The target is a TfoX/Sxy family protein from a bacterium of the Terrabacteria group, possibly a single domain of it. Its binding site combines several strands with neighbouring loops, and the binder is a nanobody. All structures and binding effects described here are predicted by computation, and none has been measured.

Target sequence: MAYDELLAKRVQKTLAACGLEFIERKMFGGIAFMLNGNMCCGIIQDELVLRVGRETAREMIQDDHIRTMDFTGRPMHGFVMVEAEALMNNNSLFEWLEPAISFASSLPPK

Starting nanobody: QVKLEESGGGLVQAGGSLRLSCAASGRITDNYLIGWFRQTPGKERELVAAIAWGTGVTHYADSVKGRFTISRDNAKSTVYLQMNSLKPEDTAVYYCAALDAASWDQYWGPGTQVTVSS

Numbering runs sequentially along each chain and follows no antibody scheme. The target's strands present greasy side chains such as Met27, Met39 and Ile44, along with the basic Arg25. Its loops supply Phe28, the stretch from Met69 to Met76, and Lys110. At the outset, the binder's Leu33, Phe37, Leu47, Ala50 and Leu99 gather around target Phe28, while its Trp104 lies against Ala32, Met39 and Phe71. This design is the initial lead.

Relative to that lead, isoleucine in place of Leu33 in CDR1 seems to leave predicted complex formation unaffected. Both isomers rest against target Phe28, Phe71 and Thr72, so this hydrophobic spot appears indifferent to where the side chain branches. Leucine stays.

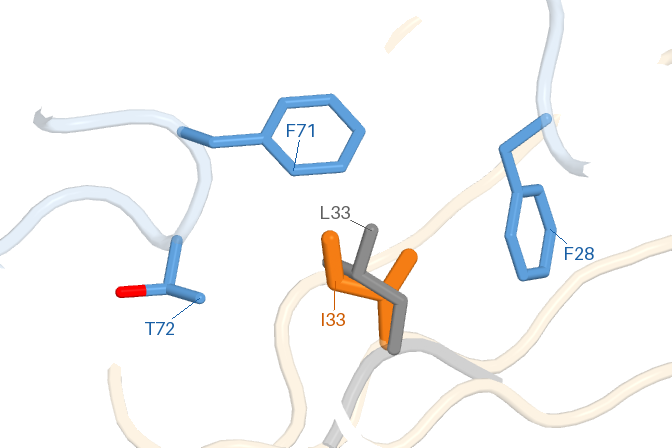
Isoleucine in place of Leu33 beside target Phe28, Phe71 and Thr72, with the old side chain gray, the new one orange and target residues blue. Throughout, dashed lines are the polar contacts of just the one model drawn; some don't hold up in repeat predictions, and the text doesn't count them.

Once glutamate is in place of Asp30, also in CDR1, the expected affinity is about the same. Aspartate only grazes target Arg74, whereas the longer glutamate lies against it. The closer contact brings no evident gain, and the mutation is not kept.

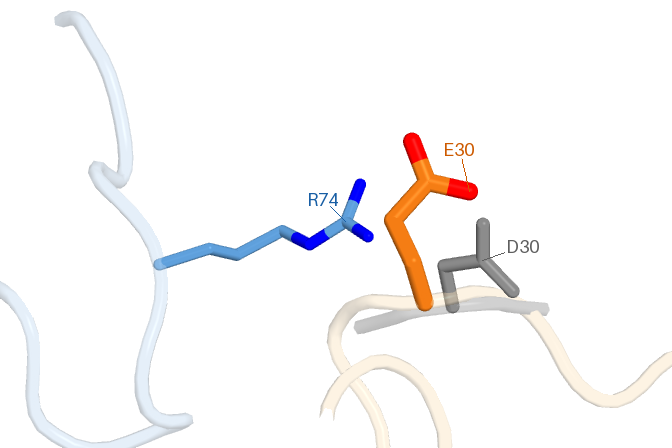
Glutamate in place of Asp30, with target Arg74.

Modeling suggests that, with alanine in place of Leu33 and tyrosine in place of Ala98 in CDR3, the binder loses affinity. This candidate cannot be placed reliably on the target. Alanine could leave a gap by target Phe28 and Phe71, and tyrosine could crowd a position that just brushes Met27 and Phe28, but the two effects cannot be separated.

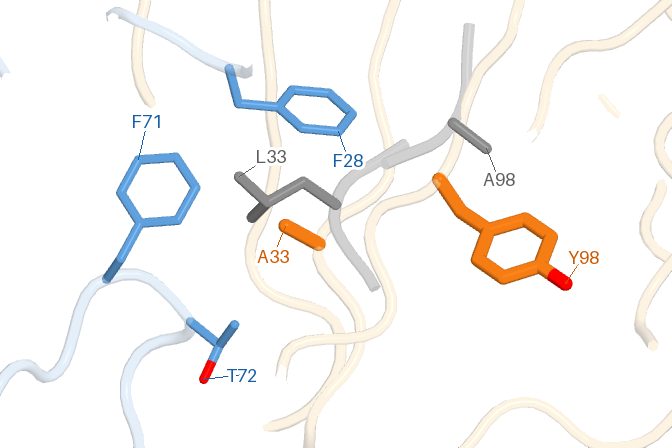
Alanine in place of Leu33 and tyrosine in place of Ala98, with target Phe28, Phe71 and Thr72.

For this binder, tryptophan in place of Leu33 is predicted to hinder binding. Here too the binding geometry is uncertain. Since isoleucine is tolerated, the space by target Phe28, Phe71 and Thr72 probably suits a medium aliphatic side chain better than a broad indole.

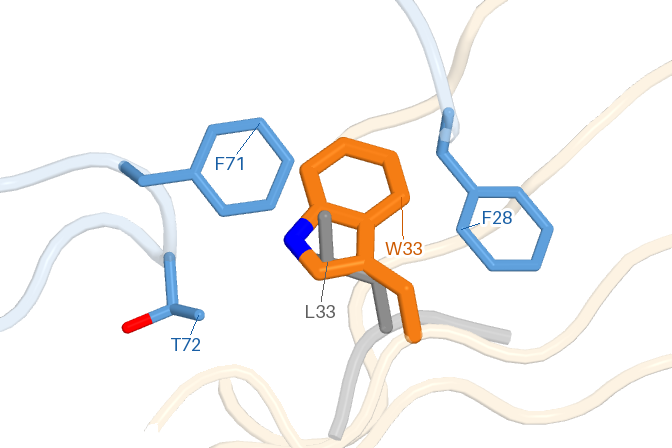
Tryptophan in place of Leu33, with target Phe28, Phe71 and Thr72.

With glutamate in place of Asn31, glycine in place of Ala98 and lysine in place of Ala101, the modelled interaction is disfavored. No dependable complex emerges. In the current lead, Ala101 of CDR3 touches target Met76, and the other two residues sit at the edge of contact. A charge may be unwelcome beside methionine, though any of the mutations could be responsible.

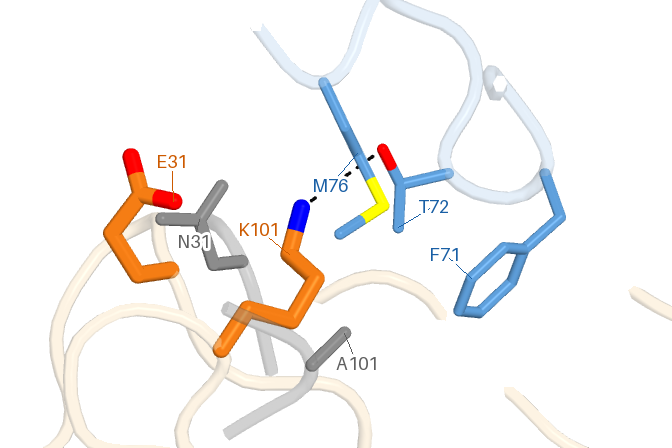
Lysine in place of Ala101 and glutamate in place of Asn31, with target Phe71, Thr72 and Met76.

Given proline in place of Gly35, aspartate in place of Gly54 and tyrosine in place of Ala98, the model expects greatly diminished binding. The candidate has no trustworthy docked arrangement. Binder Gly35 lies at the margin of target Phe28, while Gly54 in CDR2 has no consistent partner. Proline may distort the strand that carries it, although this combination cannot establish that.

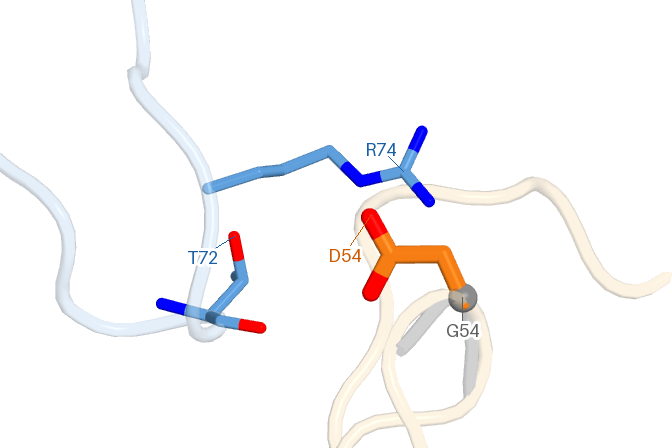
Aspartate in place of Gly54, laid onto the earlier design's pose, with target Thr72 and Arg74.

Relative to the current lead, arginine in place of Val57 and phenylalanine in place of Ala101 seem to favor complex formation in the model. Valine in CDR2 hardly reaches target Gly73, but arginine hydrogen-bonds to the backbone of Asp70 and Phe71 and leans on Thr72. Phenylalanine keeps alanine's contact with Met76 and extends to Phe71 and Thr72. The pair plausibly serves both the polar backbone and the greasy side chains of one target loop. Both mutations are carried forward.

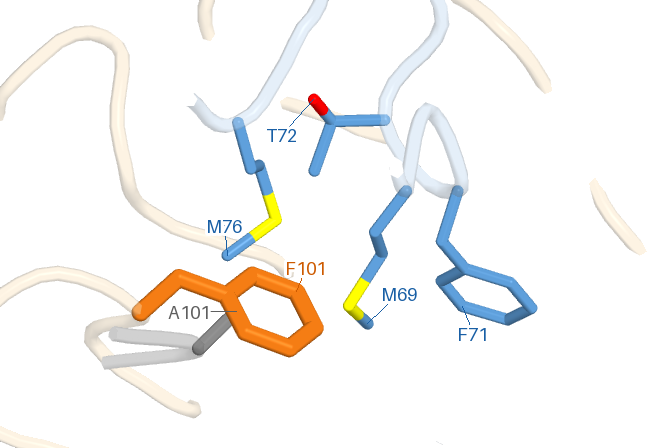
Phenylalanine in place of Ala101, with target Met69, Phe71, Thr72 and Met76.

Once arginine is in place of Gly54, phenylalanine in place of Leu99 and asparagine in place of Asp105, predicted affinity is lower. Position 54 still only skims target Arg74, position 99 keeps Met27 and Phe28, and Asn105 gains a hydrogen bond to Arg25. Binder Arg57 gains a salt bridge to Asp70 but leaves Thr72, and Ser103 loses its backbone bond to Lys110. Adding positive charge and removing negative charge near target arginines may be the cost.

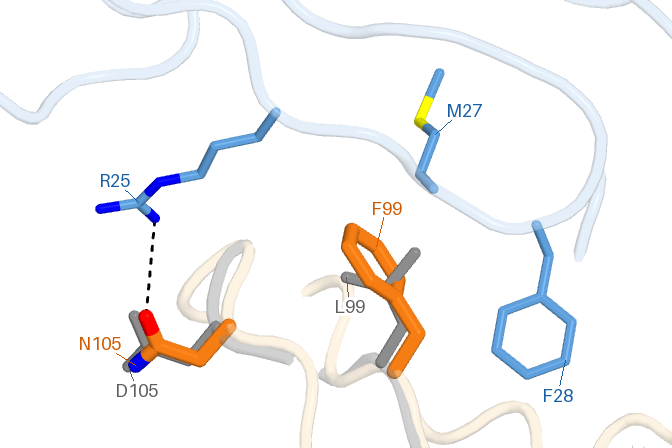
Phenylalanine in place of Leu99 and asparagine in place of Asp105, with target Arg25, Met27 and Phe28.

Modeling suggests that, with tyrosine in place of Gly35, the binder loses a great deal of affinity. No credible binding geometry is found. Glycine sits just at the edge of target Phe28, and its lack of a side chain may be what leaves room for that ring.

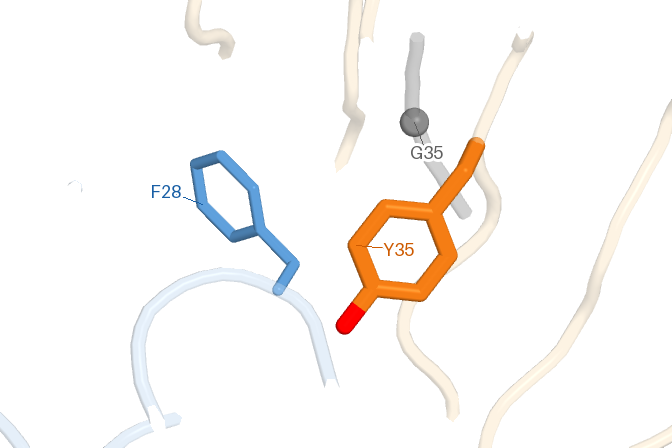
Tyrosine in place of Gly35, with target Phe28.

For this binder, glycine in place of Ala52, phenylalanine in place of Leu99 and aspartate in place of Ser103 together help predicted binding. Serine offers target Lys110 a backbone hydrogen bond, whereas aspartate forms a salt bridge with it and bonds through its backbone to Arg25. Phe99 retains Met27 and Phe28, and Gly52 in CDR2 largely lets go of Thr72.

Elsewhere, binder Asp30 engages Thr72 and Arg74 and Asn31 meets Met76, while a salt bridge from Glu44 to target Lys26 and a bond from Thr55 to Thr72 disappear. Charge pairing is an attractive explanation, but no mutation is isolated, and Phe99 also appears in an earlier unfavorable combination. This candidate becomes the current lead, in which Phe101 also reaches target Met27, Phe28, Ile44 and Met69.

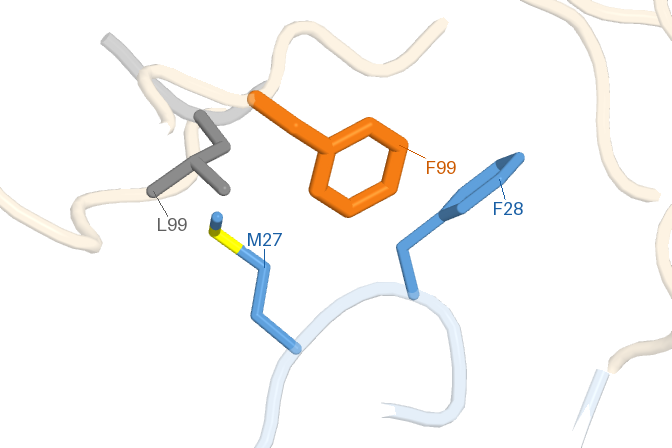
Phenylalanine in place of Leu99, with target Met27 and Phe28.

With glutamate in place of Asn31, tryptophan in place of Phe101 and valine in place of Ala102, the computed interaction is strongly disfavored. Of phenylalanine's broad hydrophobic surroundings, tryptophan keeps only target Met76. Glu31 gives up Met76, and Val102 loses alanine's contact with Phe79. The larger ring may not fit the pocket, though its companions could share the blame.

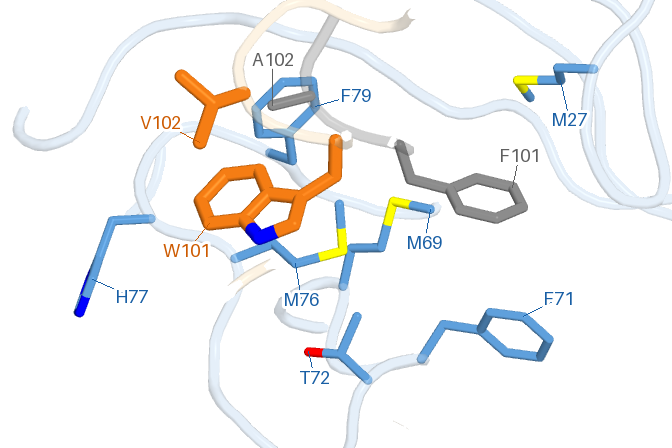
Tryptophan in place of Phe101 and valine in place of Ala102, with target Met27, Met69, Phe71, Thr72, Met76, His77 and Phe79.

Given proline in place of Phe101, the model expects much weaker binding. Proline reaches only target Thr72 and Met76, the binder shifts on the target, and CDR1 loses contacts made by Asp30 and Asn31. This lone mutation shows that position 101 matters, probably through lost packing and perhaps also through proline's constraint on the backbone.

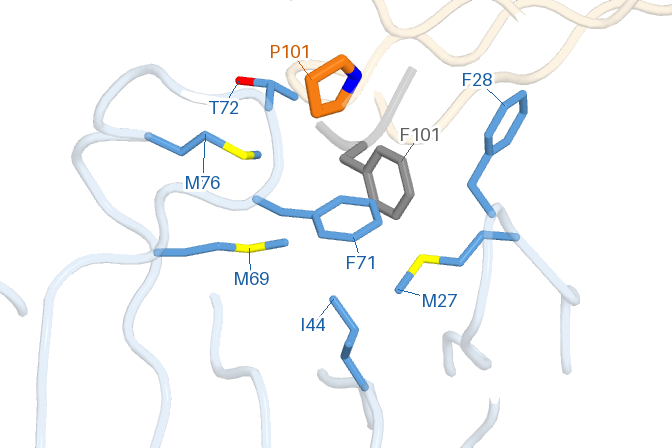
Proline in place of Phe101, with target Met27, Phe28, Ile44, Met69, Phe71, Thr72 and Met76.

Relative to the current lead, lysine in place of Ala50, isoleucine in place of Thr55 and tyrosine in place of Asp105 seem to disfavor predicted complex formation sharply. Lys50 in CDR2 abandons target Phe28, as do binder Leu33 and Phe101. Ile55 still lies against Gly73 and Arg74 but lacks threonine's hydrogen bond to the Gly73 backbone. Tyr105 trades a salt bridge with Arg25 for a hydrogen bond and packing. Each change could contribute.

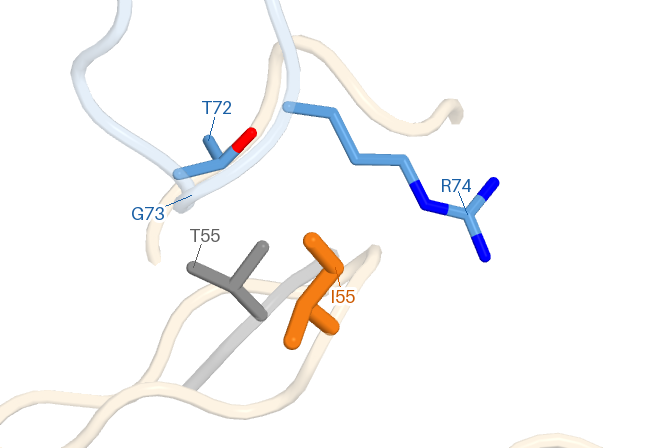
Isoleucine in place of Thr55, with target Thr72, Gly73 and Arg74.

Once lysine is in place of Ala50 and isoleucine in place of His59, expected affinity is lower. Lysine merely brushes target Phe28 and Phe71, and isoleucine loses histidine's faint contact with Phe71. Binder Leu33 again parts from Phe28. That loss accompanies both Lys50 candidates, suggesting that a long, charged side chain disturbs the ring's hydrophobic surroundings.

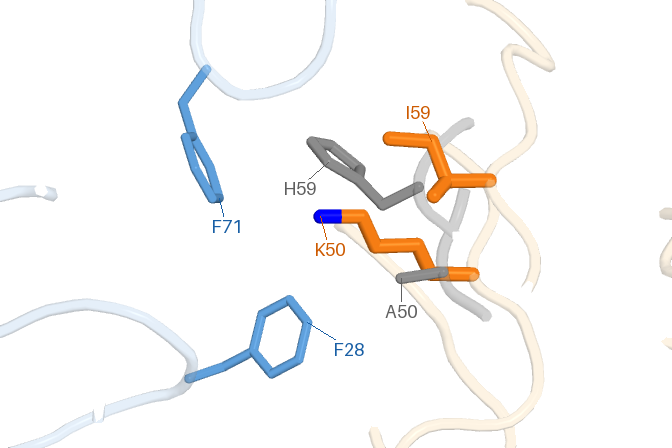
Lysine in place of Ala50 and isoleucine in place of His59, with target Phe28 and Phe71.

Modeling suggests that, with asparagine in place of Tyr32, glutamate in place of Asp100 and threonine in place of Asp103, the binder loses much of its affinity. Positions 32 and 100 remain marginal to the interface. Threonine forfeits both the salt bridge to target Lys110 and the backbone bond to Arg25. This fits a role for the acid at 103, although the other mutations might alter the shape of the binder's loops.

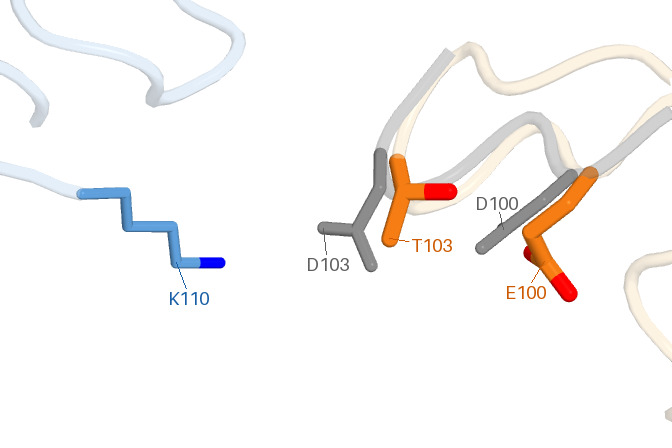
Threonine in place of Asp103 and glutamate in place of Asp100, with target Lys110.

For this binder, asparagine in place of Gly54 is computed to hinder binding. Either residue makes only glancing contact with target Arg74, so the contacts offer no explanation. Candidates bearing aspartate or arginine here also fare worse, alongside other mutations, which hints that the CDR2 turn relies on glycine's backbone freedom.

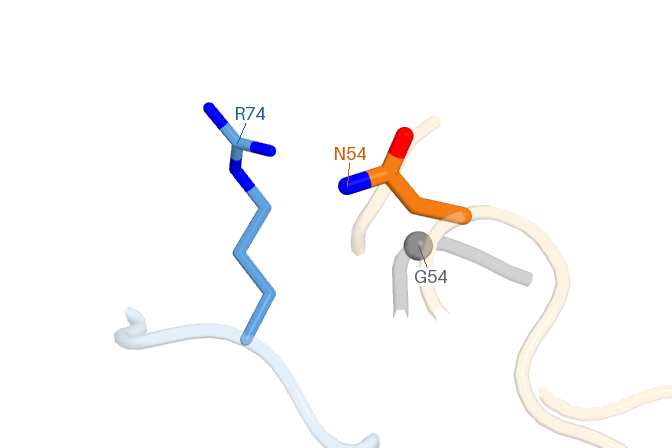
Asparagine in place of Gly54, with target Arg74.

With aspartate in place of Gly56 in CDR2, the modelled interaction is strongly favored. Neither residue touches the target consistently, but the neighbours change. The backbone of binder Gly54 now hydrogen-bonds to target Arg74, Thr55 regains its bond to the Thr72 backbone, and Arg57 settles against Thr72 again. Aspartate may act indirectly by stabilizing a loop shape that matches the target. The mutation joins the current lead.

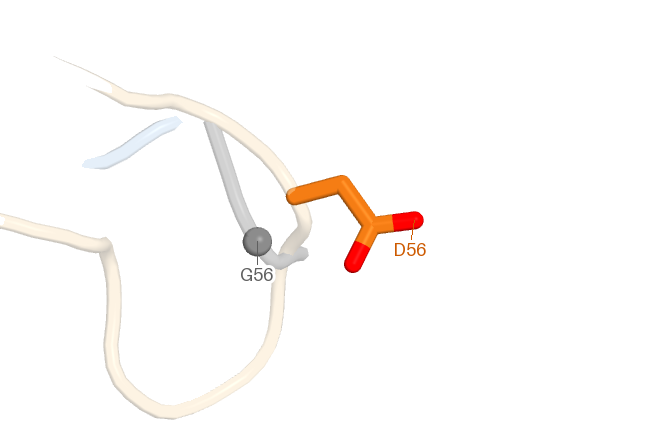
Aspartate in place of Gly56, with no target residue close enough to be drawn.

Given glycine in place of Asp30, proline in place of Asp100 and leucine in place of Phe101, the model expects severely diminished binding. Gly30 loses target Thr72 and Arg74, and Pro100 loses a slight touch on Met27. Leucine retains Met27, Phe71, Thr72 and Met76 but misses Phe28, Ile44 and Met69. Binder Gly54, Arg57 and Gln106 also shed hydrogen bonds, and new contacts from Asn31 apparently fail to compensate. An underfilled pocket is one possible cause among several.

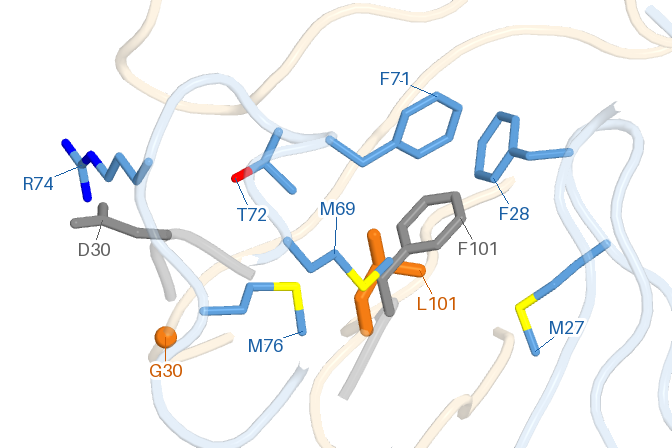
Leucine in place of Phe101 and glycine in place of Asp30, with target Met27, Phe28, Met69, Phe71, Thr72, Arg74 and Met76.

Relative to the current lead, alanine in place of Phe101 seems to disfavor complex formation heavily in the model. Restoring the starting residue leaves only the contact with target Met76. Binder Glu44 and Arg57 gain salt bridges to Lys26 and Asp70, yet these do not appear to make up for the missing ring. This single reversion supports a large contribution from phenylalanine itself.

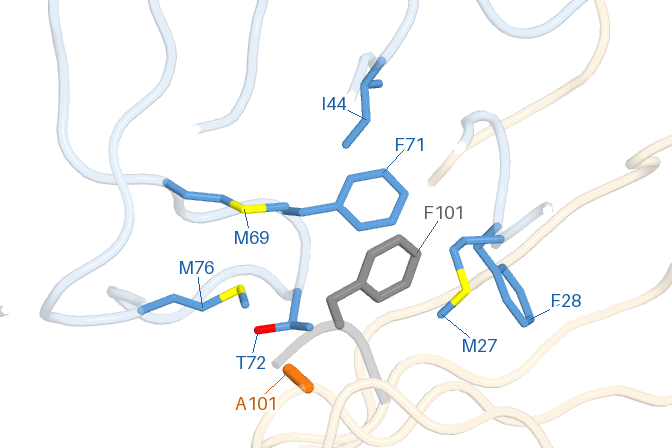
Alanine in place of Phe101, with target Met27, Phe28, Ile44, Met69, Phe71, Thr72 and Met76.

The best design overall carries Gly52, Asp56, Arg57, Phe99, Phe101 and Asp103. It is predicted to bind far better than the starting nanobody, with a confidently modelled interface.

Final nanobody: QVKLEESGGGLVQAGGSLRLSCAASGRITDNYLIGWFRQTPGKERELVAAIGWGTDRTHYADSVKGRFTISRDNAKSTVYLQMNSLKPEDTAVYYCAAFDFADWDQYWGPGTQVTVSS

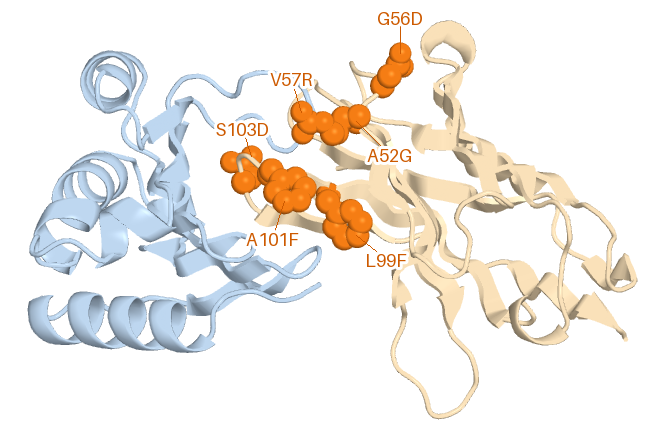
The whole final complex, with the target pale blue, the binder pale orange and side chains that differ from the start as orange spheres.

The predictions favor a closely fitted hydrophobic centre. Phenylalanine at binder position 101 fills the pocket formed by target Met27, Phe28, Ile44, Met69, Phe71, Thr72 and Met76, with binder Trp104 covering the adjacent strands. Target Phe28 is best served by a medium aliphatic residue at 33, small residues at 35 and 50, and a hydrophobe at 99.

Around that centre, the predictions favor acids at binder positions 103 and 105, facing target Lys110 and Arg25, and hydrogen-bond donors at 55 and 57 for the backbone from Asp70 to Gly73. CDR2 does best with glycine at 54 and aspartate at 56, even though the latter makes no steady contact. The clearest things to avoid are alanine or proline at 101, bulky rings at 33 or 35, and asparagine at 54. Lysine at 50, tryptophan or leucine at 101, and removal of the acids also look unfavorable, though that evidence comes only from combined mutations.